Editing a nanobody against the host sigma70-binding protein

The target is the host sigma70-binding protein: MPYNETIKEIISIASVLIKFGCEDILNNQELFVSFLNELGLKSPSGEEFTRAGFRQMMKRLPADQREELVEMFNQGHRDINHQMVMYTNSN

The starting nanobody, numbered sequentially along its chain: QVQLVETGGGLVQTGGSLRLSCKASGRTDSIFAVGWFRQAPGKERDFVAKIILIVDSTTYADSVKGRFTISRDNASNMVYLLMNNLKPEDTAVYYCAAGVRFTKTLSRPESYDYWGQGTQVTVSS

Computed backbone of the complex, before any changes:
Amino acid sequence: MPYNETIKEIISIASVLIKFGCEDILNNQELFVSFLNELGLKSPSGEEFTRAGFRQMMKRLPADQREELVEMFNQGHRDINHQMVMYTNSN
Amino acid sequence: QVQLVETGGGLVQTGGSLRLSCKASGRTDSIFAVGWFRQAPGKERDFVAKIILIVDSTTYADSVKGRFTISRDNASNMVYLLMNNLKPEDTAVYYCAAGVRFTKTLSRPESYDYWGQGTQVTVSS
Repeated sequence: MPYNETIKEIISIASVLIKFGCEDILNNQELFVSFLNELGLKSPSGEEFTRAGFRQMMKRLPADQREELVEMFNQGHRDINHQMVMYTNSN
Repeated sequence: QVQLVETGGGLVQTGGSLRLSCKASGRTDSIFAVGWFRQAPGKERDFVAKIILIVDSTTYADSVKGRFTISRDNASNMVYLLMNNLKPEDTAVYYCAAGVRFTKTLSRPESYDYWGQGTQVTVSS
């Protein structure tokens, strides 16, 4: 998977973890890397993620691209959260 | 806090199919992942399949890959294990298990917090 597509997948996974209250996984980089590997996601080189490789990928990501991708997933997260609240108010 | 009940076990001939069901009740909104494990007499519990619910990620043991399918129905709090092309070596008590958080890996029994009582699957020659 190309670098940009890998970054999109990582942000998508992080957004899902935030949506479902699983920030404990995100707050621990080693745990988050283990979770990516548990999902079967591969690094751009086709190998399992390492903590060092993950850190290098994050350091290479331009800030403007990161902000754009995070905003896209934040919007989706807010919409899903609103739908869940609506379910708790209906029968 | 979470109760799990397996159903769908039974006696089936080689090449046959069964669908196991795992009904979750209690604080089911806390469930992070559901796994299926199996235990033959005198053996340890072996990983069969798991699903990580928030991302719909499924994983299978090599011995069942291509023959077994794990799936879920959120509306009914059900997780299923469809077992096709069954072999005598699939004979075991099958357990569903629920884990409420991720700590390292989900292919080991120690990662799961709640367990059902199990359902017997017997595959005859």

All structures here were computed rather than measured, so read every effect on binding as a prediction.

The first design changed Phe102 to Ile and Ser107 to Tyr, both in the binder's CDR3. Phe102 had packed against target Ile25, Leu31, Ser34, Phe35 and Glu38, while Ser107 only grazed Glu38. Of the two, the starting nanobody and this variant, the better predicted binder was by far the starting one. The variant could not be placed reliably on the target. Ile may be too short to fill in for a ring, though Tyr107 could also have been responsible.

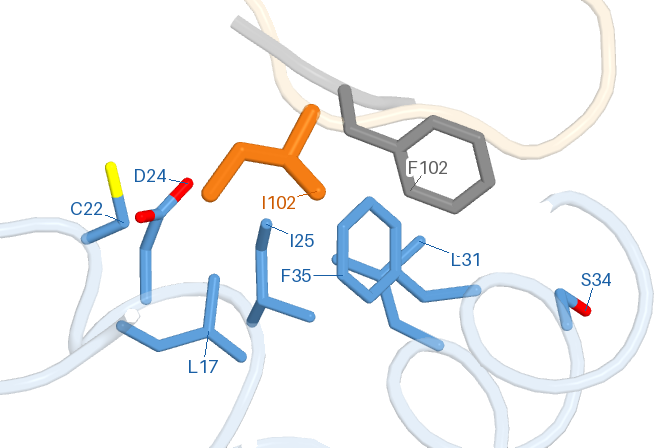
Phe102 to Ile, overlaid on the earlier pose near target Ile25, Leu31 and Phe35, with the old side chain gray, the new one orange and the target's residues blue. In every panel, a dashed line is a polar contact in that particular model; the description keeps to bonds found in a majority of the models.

The next design paired Phe102 to Pro with Leu106 to Ser. Phe102 lay on that same mostly hydrophobic patch, and Leu106 hydrogen bonded to target Glu38 through its backbone. The predicted consequence for complex formation was a large loss, and again no trustworthy pose emerged. Pro removes the aromatic ring and constrains the loop, either of which might hurt, but its effect cannot be separated from that of Ser106.

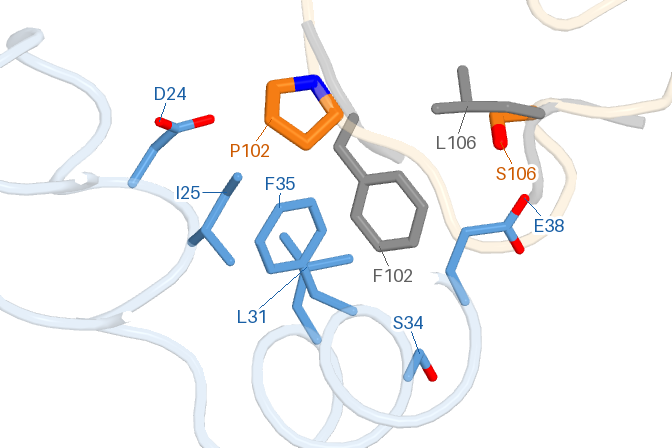
Phe102 to Pro and Leu106 to Ser, overlaid on the earlier pose near target Ile25, Phe35 and Glu38.

In CDR2, Lys50 to Arg replaced a residue that packed on target Glu38 and formed a salt bridge with it. With the starting nanobody as the baseline, the edit raised predicted affinity, and this design became the running best. Arg50 kept both interactions and added a hydrogen bond to the Glu38 backbone. Its broad guanidinium group has more donors than a lysine amine, which probably let it serve side chain and backbone together.

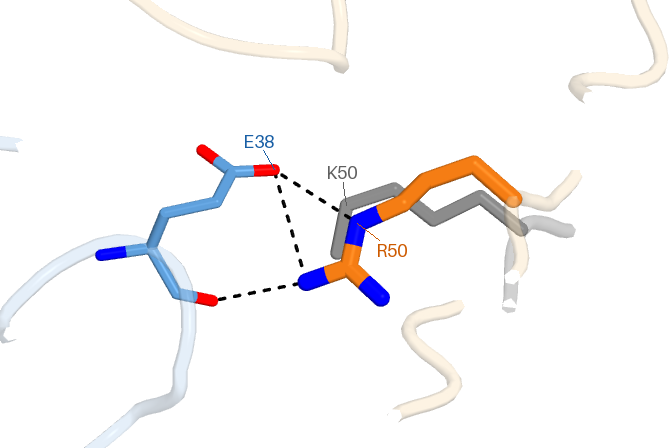
Lys50 to Arg beside target Glu38.

Thr59 to Arg in CDR2 came together with Arg101 to Lys in CDR3. Thr59 had only brushed target Glu38, and Arg101 had no stable contact. Between this variant and the running best, the predictions preferred the variant, so both edits were carried forward. Arg59 packed on Glu38, formed a second salt bridge with it and hydrogen bonded to the backbone of target Asn37 and Glu38. Lys101 made no lasting contact, which points to Arg59 as the likelier contributor without proving it.

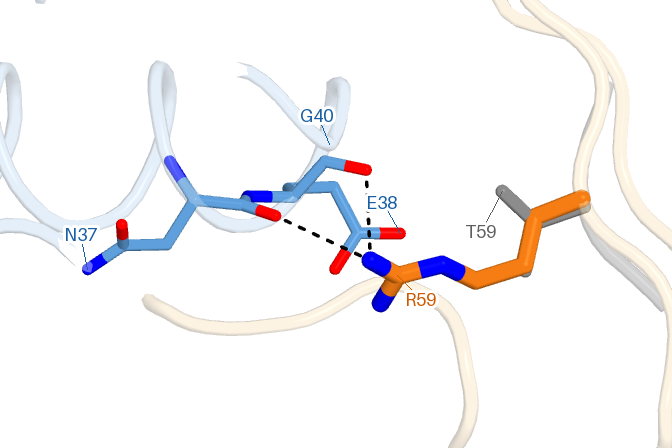
Thr59 to Arg near target Asn37, Glu38 and Gly40.

Then came Arg59 to Lys with Leu106 to Trp. Arg59 held the contacts just described, and Leu106 by now packed on target Glu38 as well as bonding to it. For modelled complex formation, the pair meant a loss. Trp106 preserved the leucine's contacts, but Lys59 hardly reached Glu38. That suggests a positive charge at 59 is insufficient without arginine's reach and hydrogen bonding.

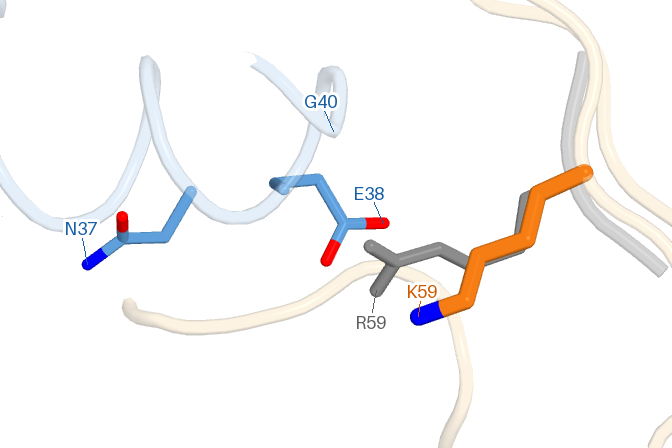
Arg59 to Lys near target Asn37, Glu38 and Gly40.

Another design combined Phe32 to Leu with Leu106 to Met. Phe32, in CDR1, rested on target Cys22, Ile25 and Phe35, and Leu106 sat against Glu38. Relative to the running best, these edits lowered predicted affinity. Leu32 only skimmed Cys22 and Ile25, and Met106 kept the backbone bond but lost the packing. Binder Val55 picked up target Leu39, apparently too little to offset the looser fit at both edited sites.

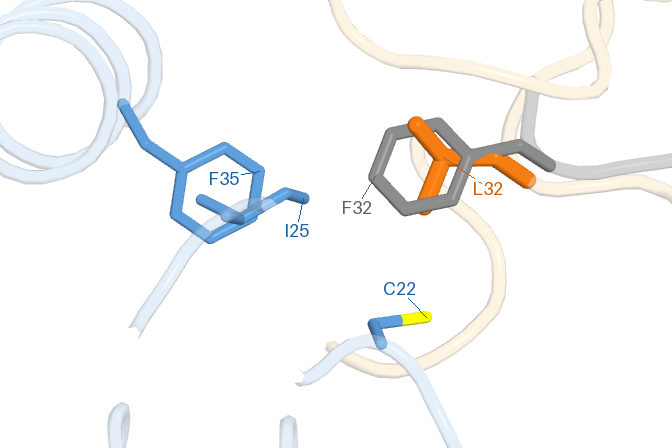
Phe32 to Leu beside target Cys22, Ile25 and Phe35.

Arg50 to Trp, Arg59 to His and Phe102 to Trp were made together, replacing both arginines at target Glu38 and the ring lying between Ile25 and Glu38. Of the two designs, the running best was the much stronger predicted binder. The variant had no dependable pose. Losing both salt bridges is a plausible cause, as is the bulk of two tryptophans.

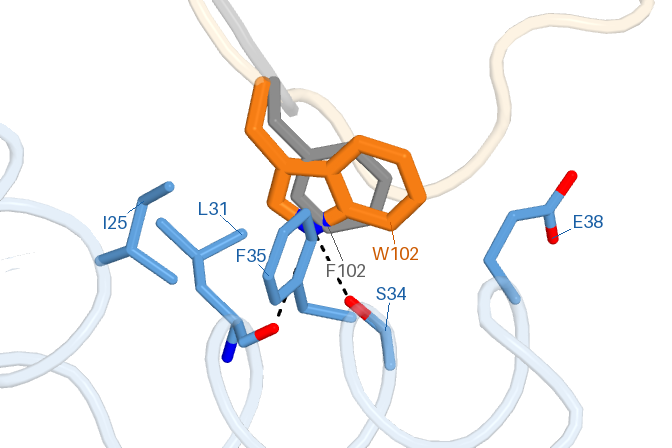
Phe102 to Trp near target Ile25, Leu31, Ser34, Phe35 and Glu38.

Ser57 to Phe changed a CDR2 residue that lightly touched target Leu39. The computed effect on complex formation was a large loss. Phe57 did pack on Leu39, so the contacts do not explain the result.

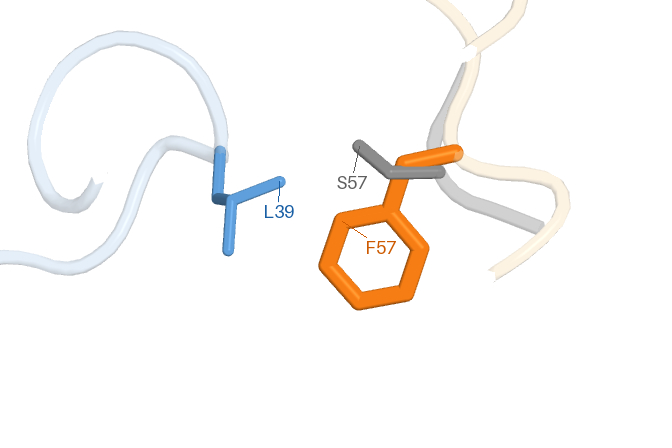
Ser57 to Phe beside target Leu39.

Phe32 to Ile was tested alone, at the position covering target Cys22, Ile25 and Phe35. Against the running best, it sharply lowered predicted affinity. Ile32 retained only a faint touch on Cys22. As with Leu, being hydrophobic seemed insufficient without the length and flat face of the ring.

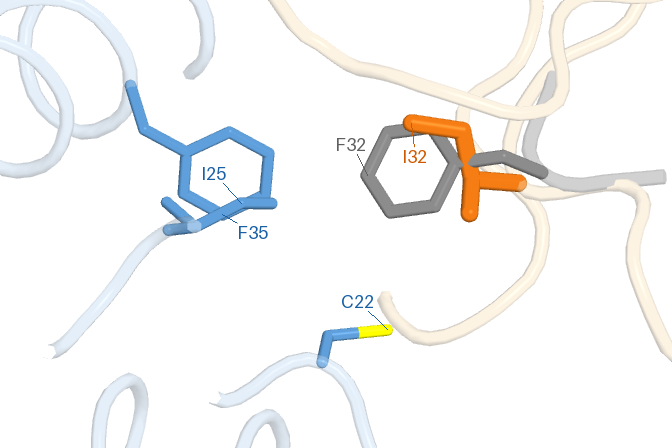
Phe32 to Ile beside target Cys22, Ile25 and Phe35.

Thr105 to Val altered a CDR3 residue that hydrogen bonded to target Glu38. Given this variant and the running best, the predictions favored the running best by a wide margin. Val105 made no stable contact, and neighboring Leu106 lost both its backbone bond and its packing on Glu38, although binder Lys104 gained a salt bridge to target Glu30. Val is nearly Thr with a methyl in place of the hydroxyl, so that hydroxyl probably anchored this stretch of the loop.

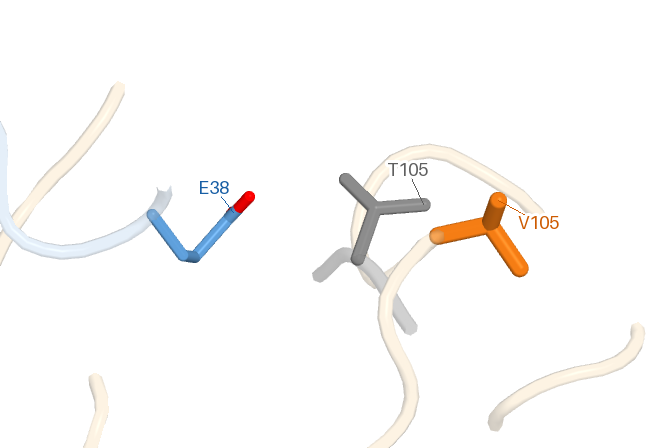
Thr105 to Val beside target Glu38.

The following design carried Phe32 to Ile, Ile54 to Val and Phe102 to Tyr. The two rings had shared target Ile25 and Phe35, while Ile54 in CDR2 packed on Val16 and Phe20. Predicted complex formation suffered a large loss, with no reliable placement. Ile32 had already done badly alone, so this said little about Val54 or Tyr102.

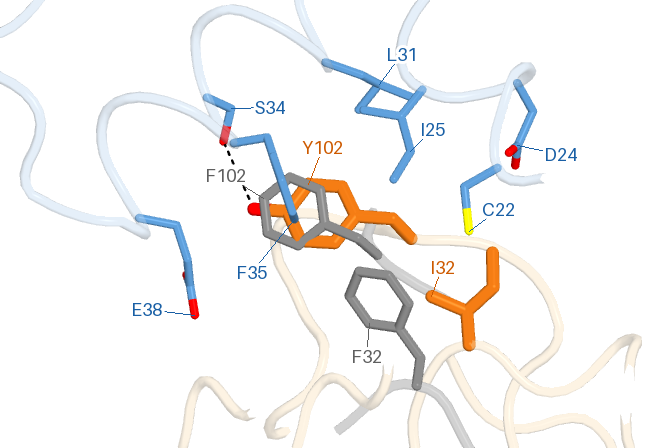
Phe102 to Tyr and Phe32 to Ile near target Cys22, Ile25, Ser34 and Phe35.

Phe32 to Trp, Phe102 to Gln and Leu106 to Phe changed both rings on target Ile25 and Phe35, plus the leucine at Glu38. Taking the running best as the baseline, expected affinity fell steeply, and the pose was uncertain. Polar Gln seems a poor match for that greasy surface and Trp may be oversized, but no single edit can be blamed.

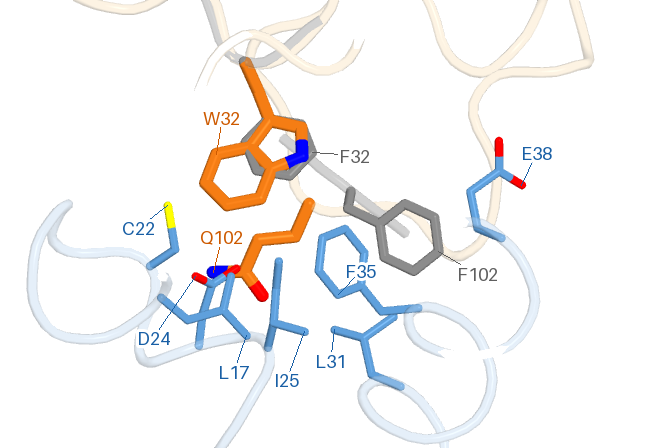
Phe102 to Gln and Phe32 to Trp, overlaid on the earlier pose near target Cys22, Ile25, Leu31 and Phe35.

Phe32 to Tyr added just a hydroxyl to the ring touching target Cys22, Ile25 and Phe35. Of the two, the better predicted binder was the running best, and by a lot. Tyr32 packed only on Ile25. The site may lack room or a partner for the hydroxyl, and together with the aliphatic variants this suggests a close fit to Phe itself.

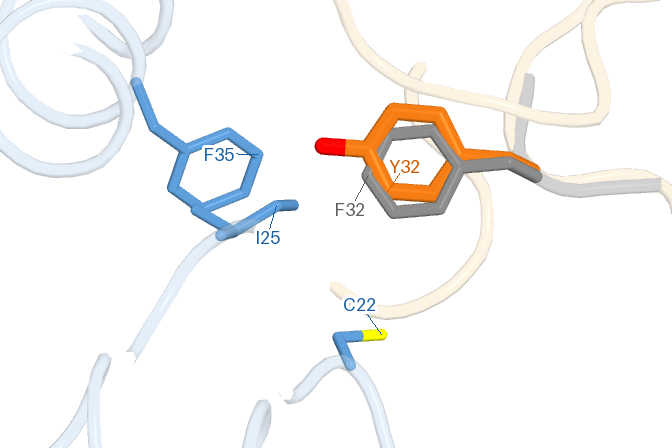
Phe32 to Tyr beside target Cys22, Ile25 and Phe35.

Next were Phe32 to Ser, Ile52 to Val and Arg59 to Tyr. Phe32 covered its usual three residues, Ile52 in CDR2 lightly touched target Phe35, Glu38 and Leu39, and Arg59 held Asn37 and Glu38. The modelled result was a large loss in complex formation, without a credible pose. Giving up hydrophobic packing and a polar anchor at once probably left too little to hold the binder in place.

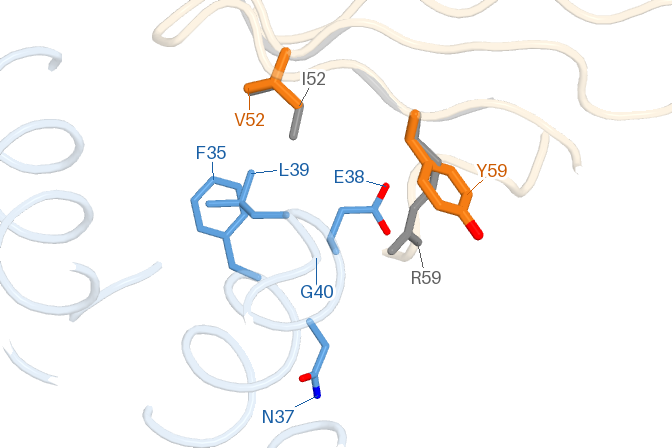
Arg59 to Tyr and Ile52 to Val, overlaid on the earlier pose near target Phe35, Asn37, Glu38 and Leu39.

Arg50 to Lys restored the original residue where arginine had packed on target Glu38, paired with its charge and bonded to its backbone. Compared with the running best, this greatly reduced predicted affinity. Lys50 made all the same kinds of contact, but binder Arg59 lost its packing and salt bridge with Glu38. Arg50 may therefore also help hold the glutamate where Arg59 can reach it.

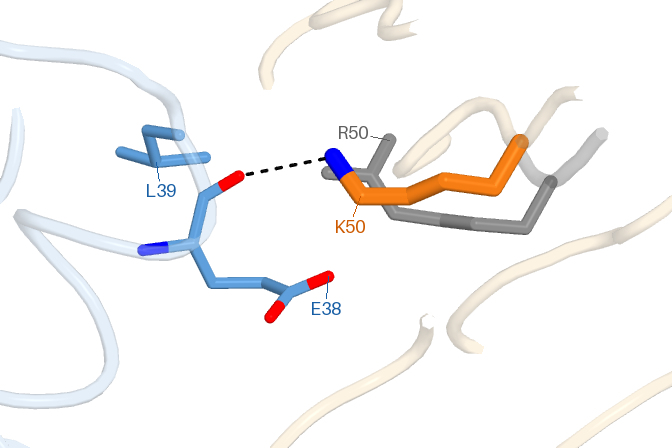
Arg50 to Lys near target Glu38 and Leu39.

Three adjacent CDR3 residues were then edited: Thr103 to Pro, Lys104 to Arg and Thr105 to Asn. Thr103 had grazed target Leu31, Lys104 had grazed Leu31 and Ser34, and Thr105 bonded to Glu38. Between the two designs, the running best was predicted to bind far better. The variant found no convincing pose. Asn might not reproduce the threonine's bond, or Pro might have reshaped the loop.

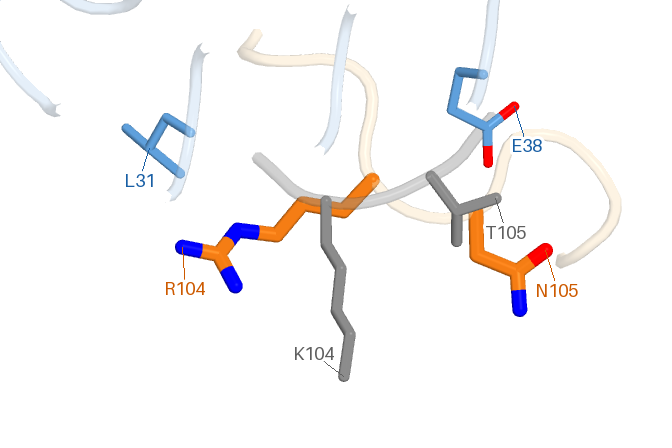
Lys104 to Arg and Thr105 to Asn near target Leu31 and Glu38.

Val55 to Phe in CDR2 was combined with Val100 to Leu and Phe102 to Tyr in CDR3. Val55 had packed only on target Val16, Val100 had no stable contact, and Phe102 lay on its five-residue patch. The predicted consequence for complex formation was a gain, and all three edits entered the running best. Phe55 spread over target Ile13, Val16, Leu17, Phe35 and Leu39. Tyr102 kept the old packing and hydrogen bonded to both the side chain and backbone of target Ser34. Leu100 stayed out of steady contact, and Arg59 lost its salt bridge. Fuller hydrophobic coverage and a hydroxyl with a partner could both have helped, though neither was tested alone. The earlier loss with Tyr102 likely came from the edits accompanying it.

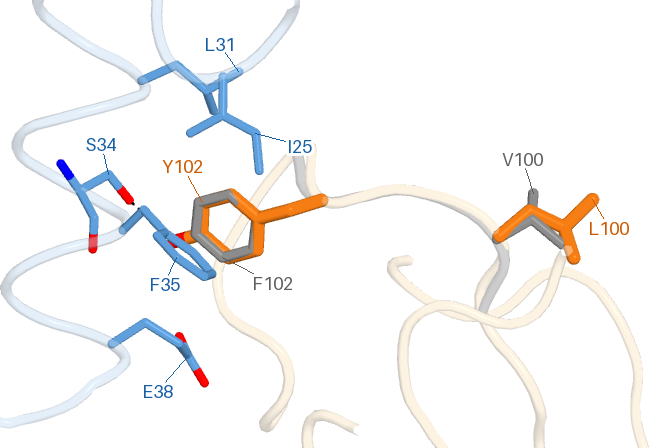
Phe102 to Tyr and Val100 to Leu near target Ile25, Leu31, Ser34, Phe35 and Glu38.

Ile52 to Phe enlarged a residue that now packed on target Phe35. With the updated running best as the baseline, predicted affinity dropped sharply. Phe52 still packed on Phe35, but Arg50 lost its bond to the Glu38 backbone, Arg59 lost its bond to the Asn37 backbone, and Ile54 came off target Val16. The ring probably pushed CDR2 out of position. Arg59 regained its salt bridge and Lys104 reached target Glu30 and Leu31, without making up the difference.

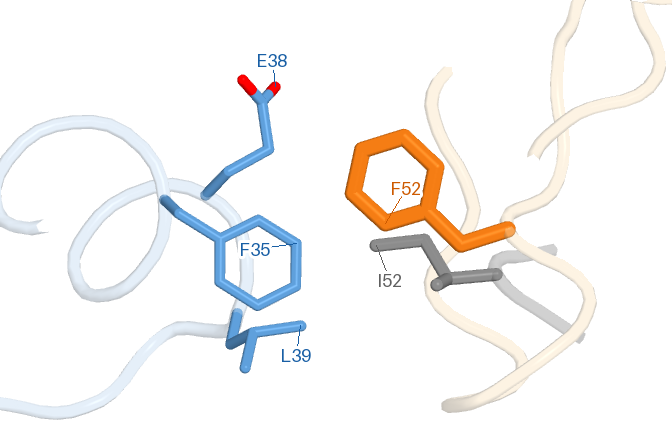
Ile52 to Phe near target Phe35, Glu38 and Leu39.

The best design overall therefore carried Lys50 to Arg, Val55 to Phe, Thr59 to Arg, Val100 to Leu, Arg101 to Lys and Phe102 to Tyr. It had a confidently modelled interface and was predicted to bind far better than the starting nanobody.

Its sequence was: QVQLVETGGGLVQTGGSLRLSCKASGRTDSIFAVGWFRQAPGKERDFVARIILIFDSTRYADSVKGRFTISRDNASNMVYLLMNNLKPEDTAVYYCAAGLKYTKTLSRPESYDYWGQGTQVTVSS

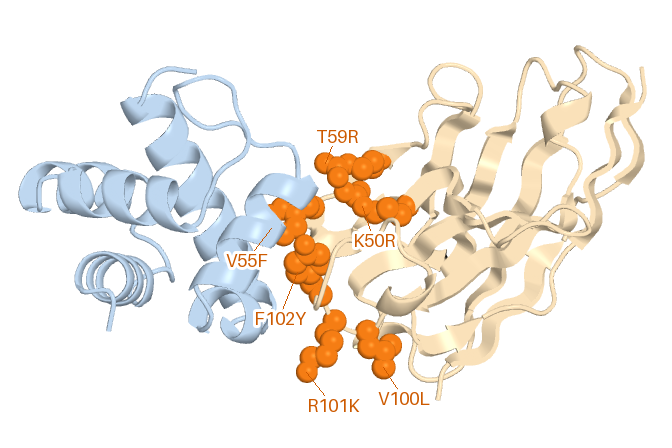
The whole final complex, with the target pale blue, the binder pale orange and the side chains that differ from the start as orange spheres.

For this target, the predictions favored closely fitted aromatic rings on the hydrophobic surface around its Phe35. On the binder, that meant Phe32 against target Cys22 and Ile25, Phe55 toward Ile13, Val16, Leu17 and Leu39, and Phe or Tyr at 102, where a hydroxyl could reach Ser34. Binder Ile52 and Ile54 completed the packing. The predictions also favored surrounding target Glu38 with hydrogen bond donors: arginines at 50 and 59, the Thr105 hydroxyl and the backbone of residue 106. They argued against replacing Phe32, swapping either arginine for lysine, removing the hydroxyl at 105, or putting Phe at 52 or 57.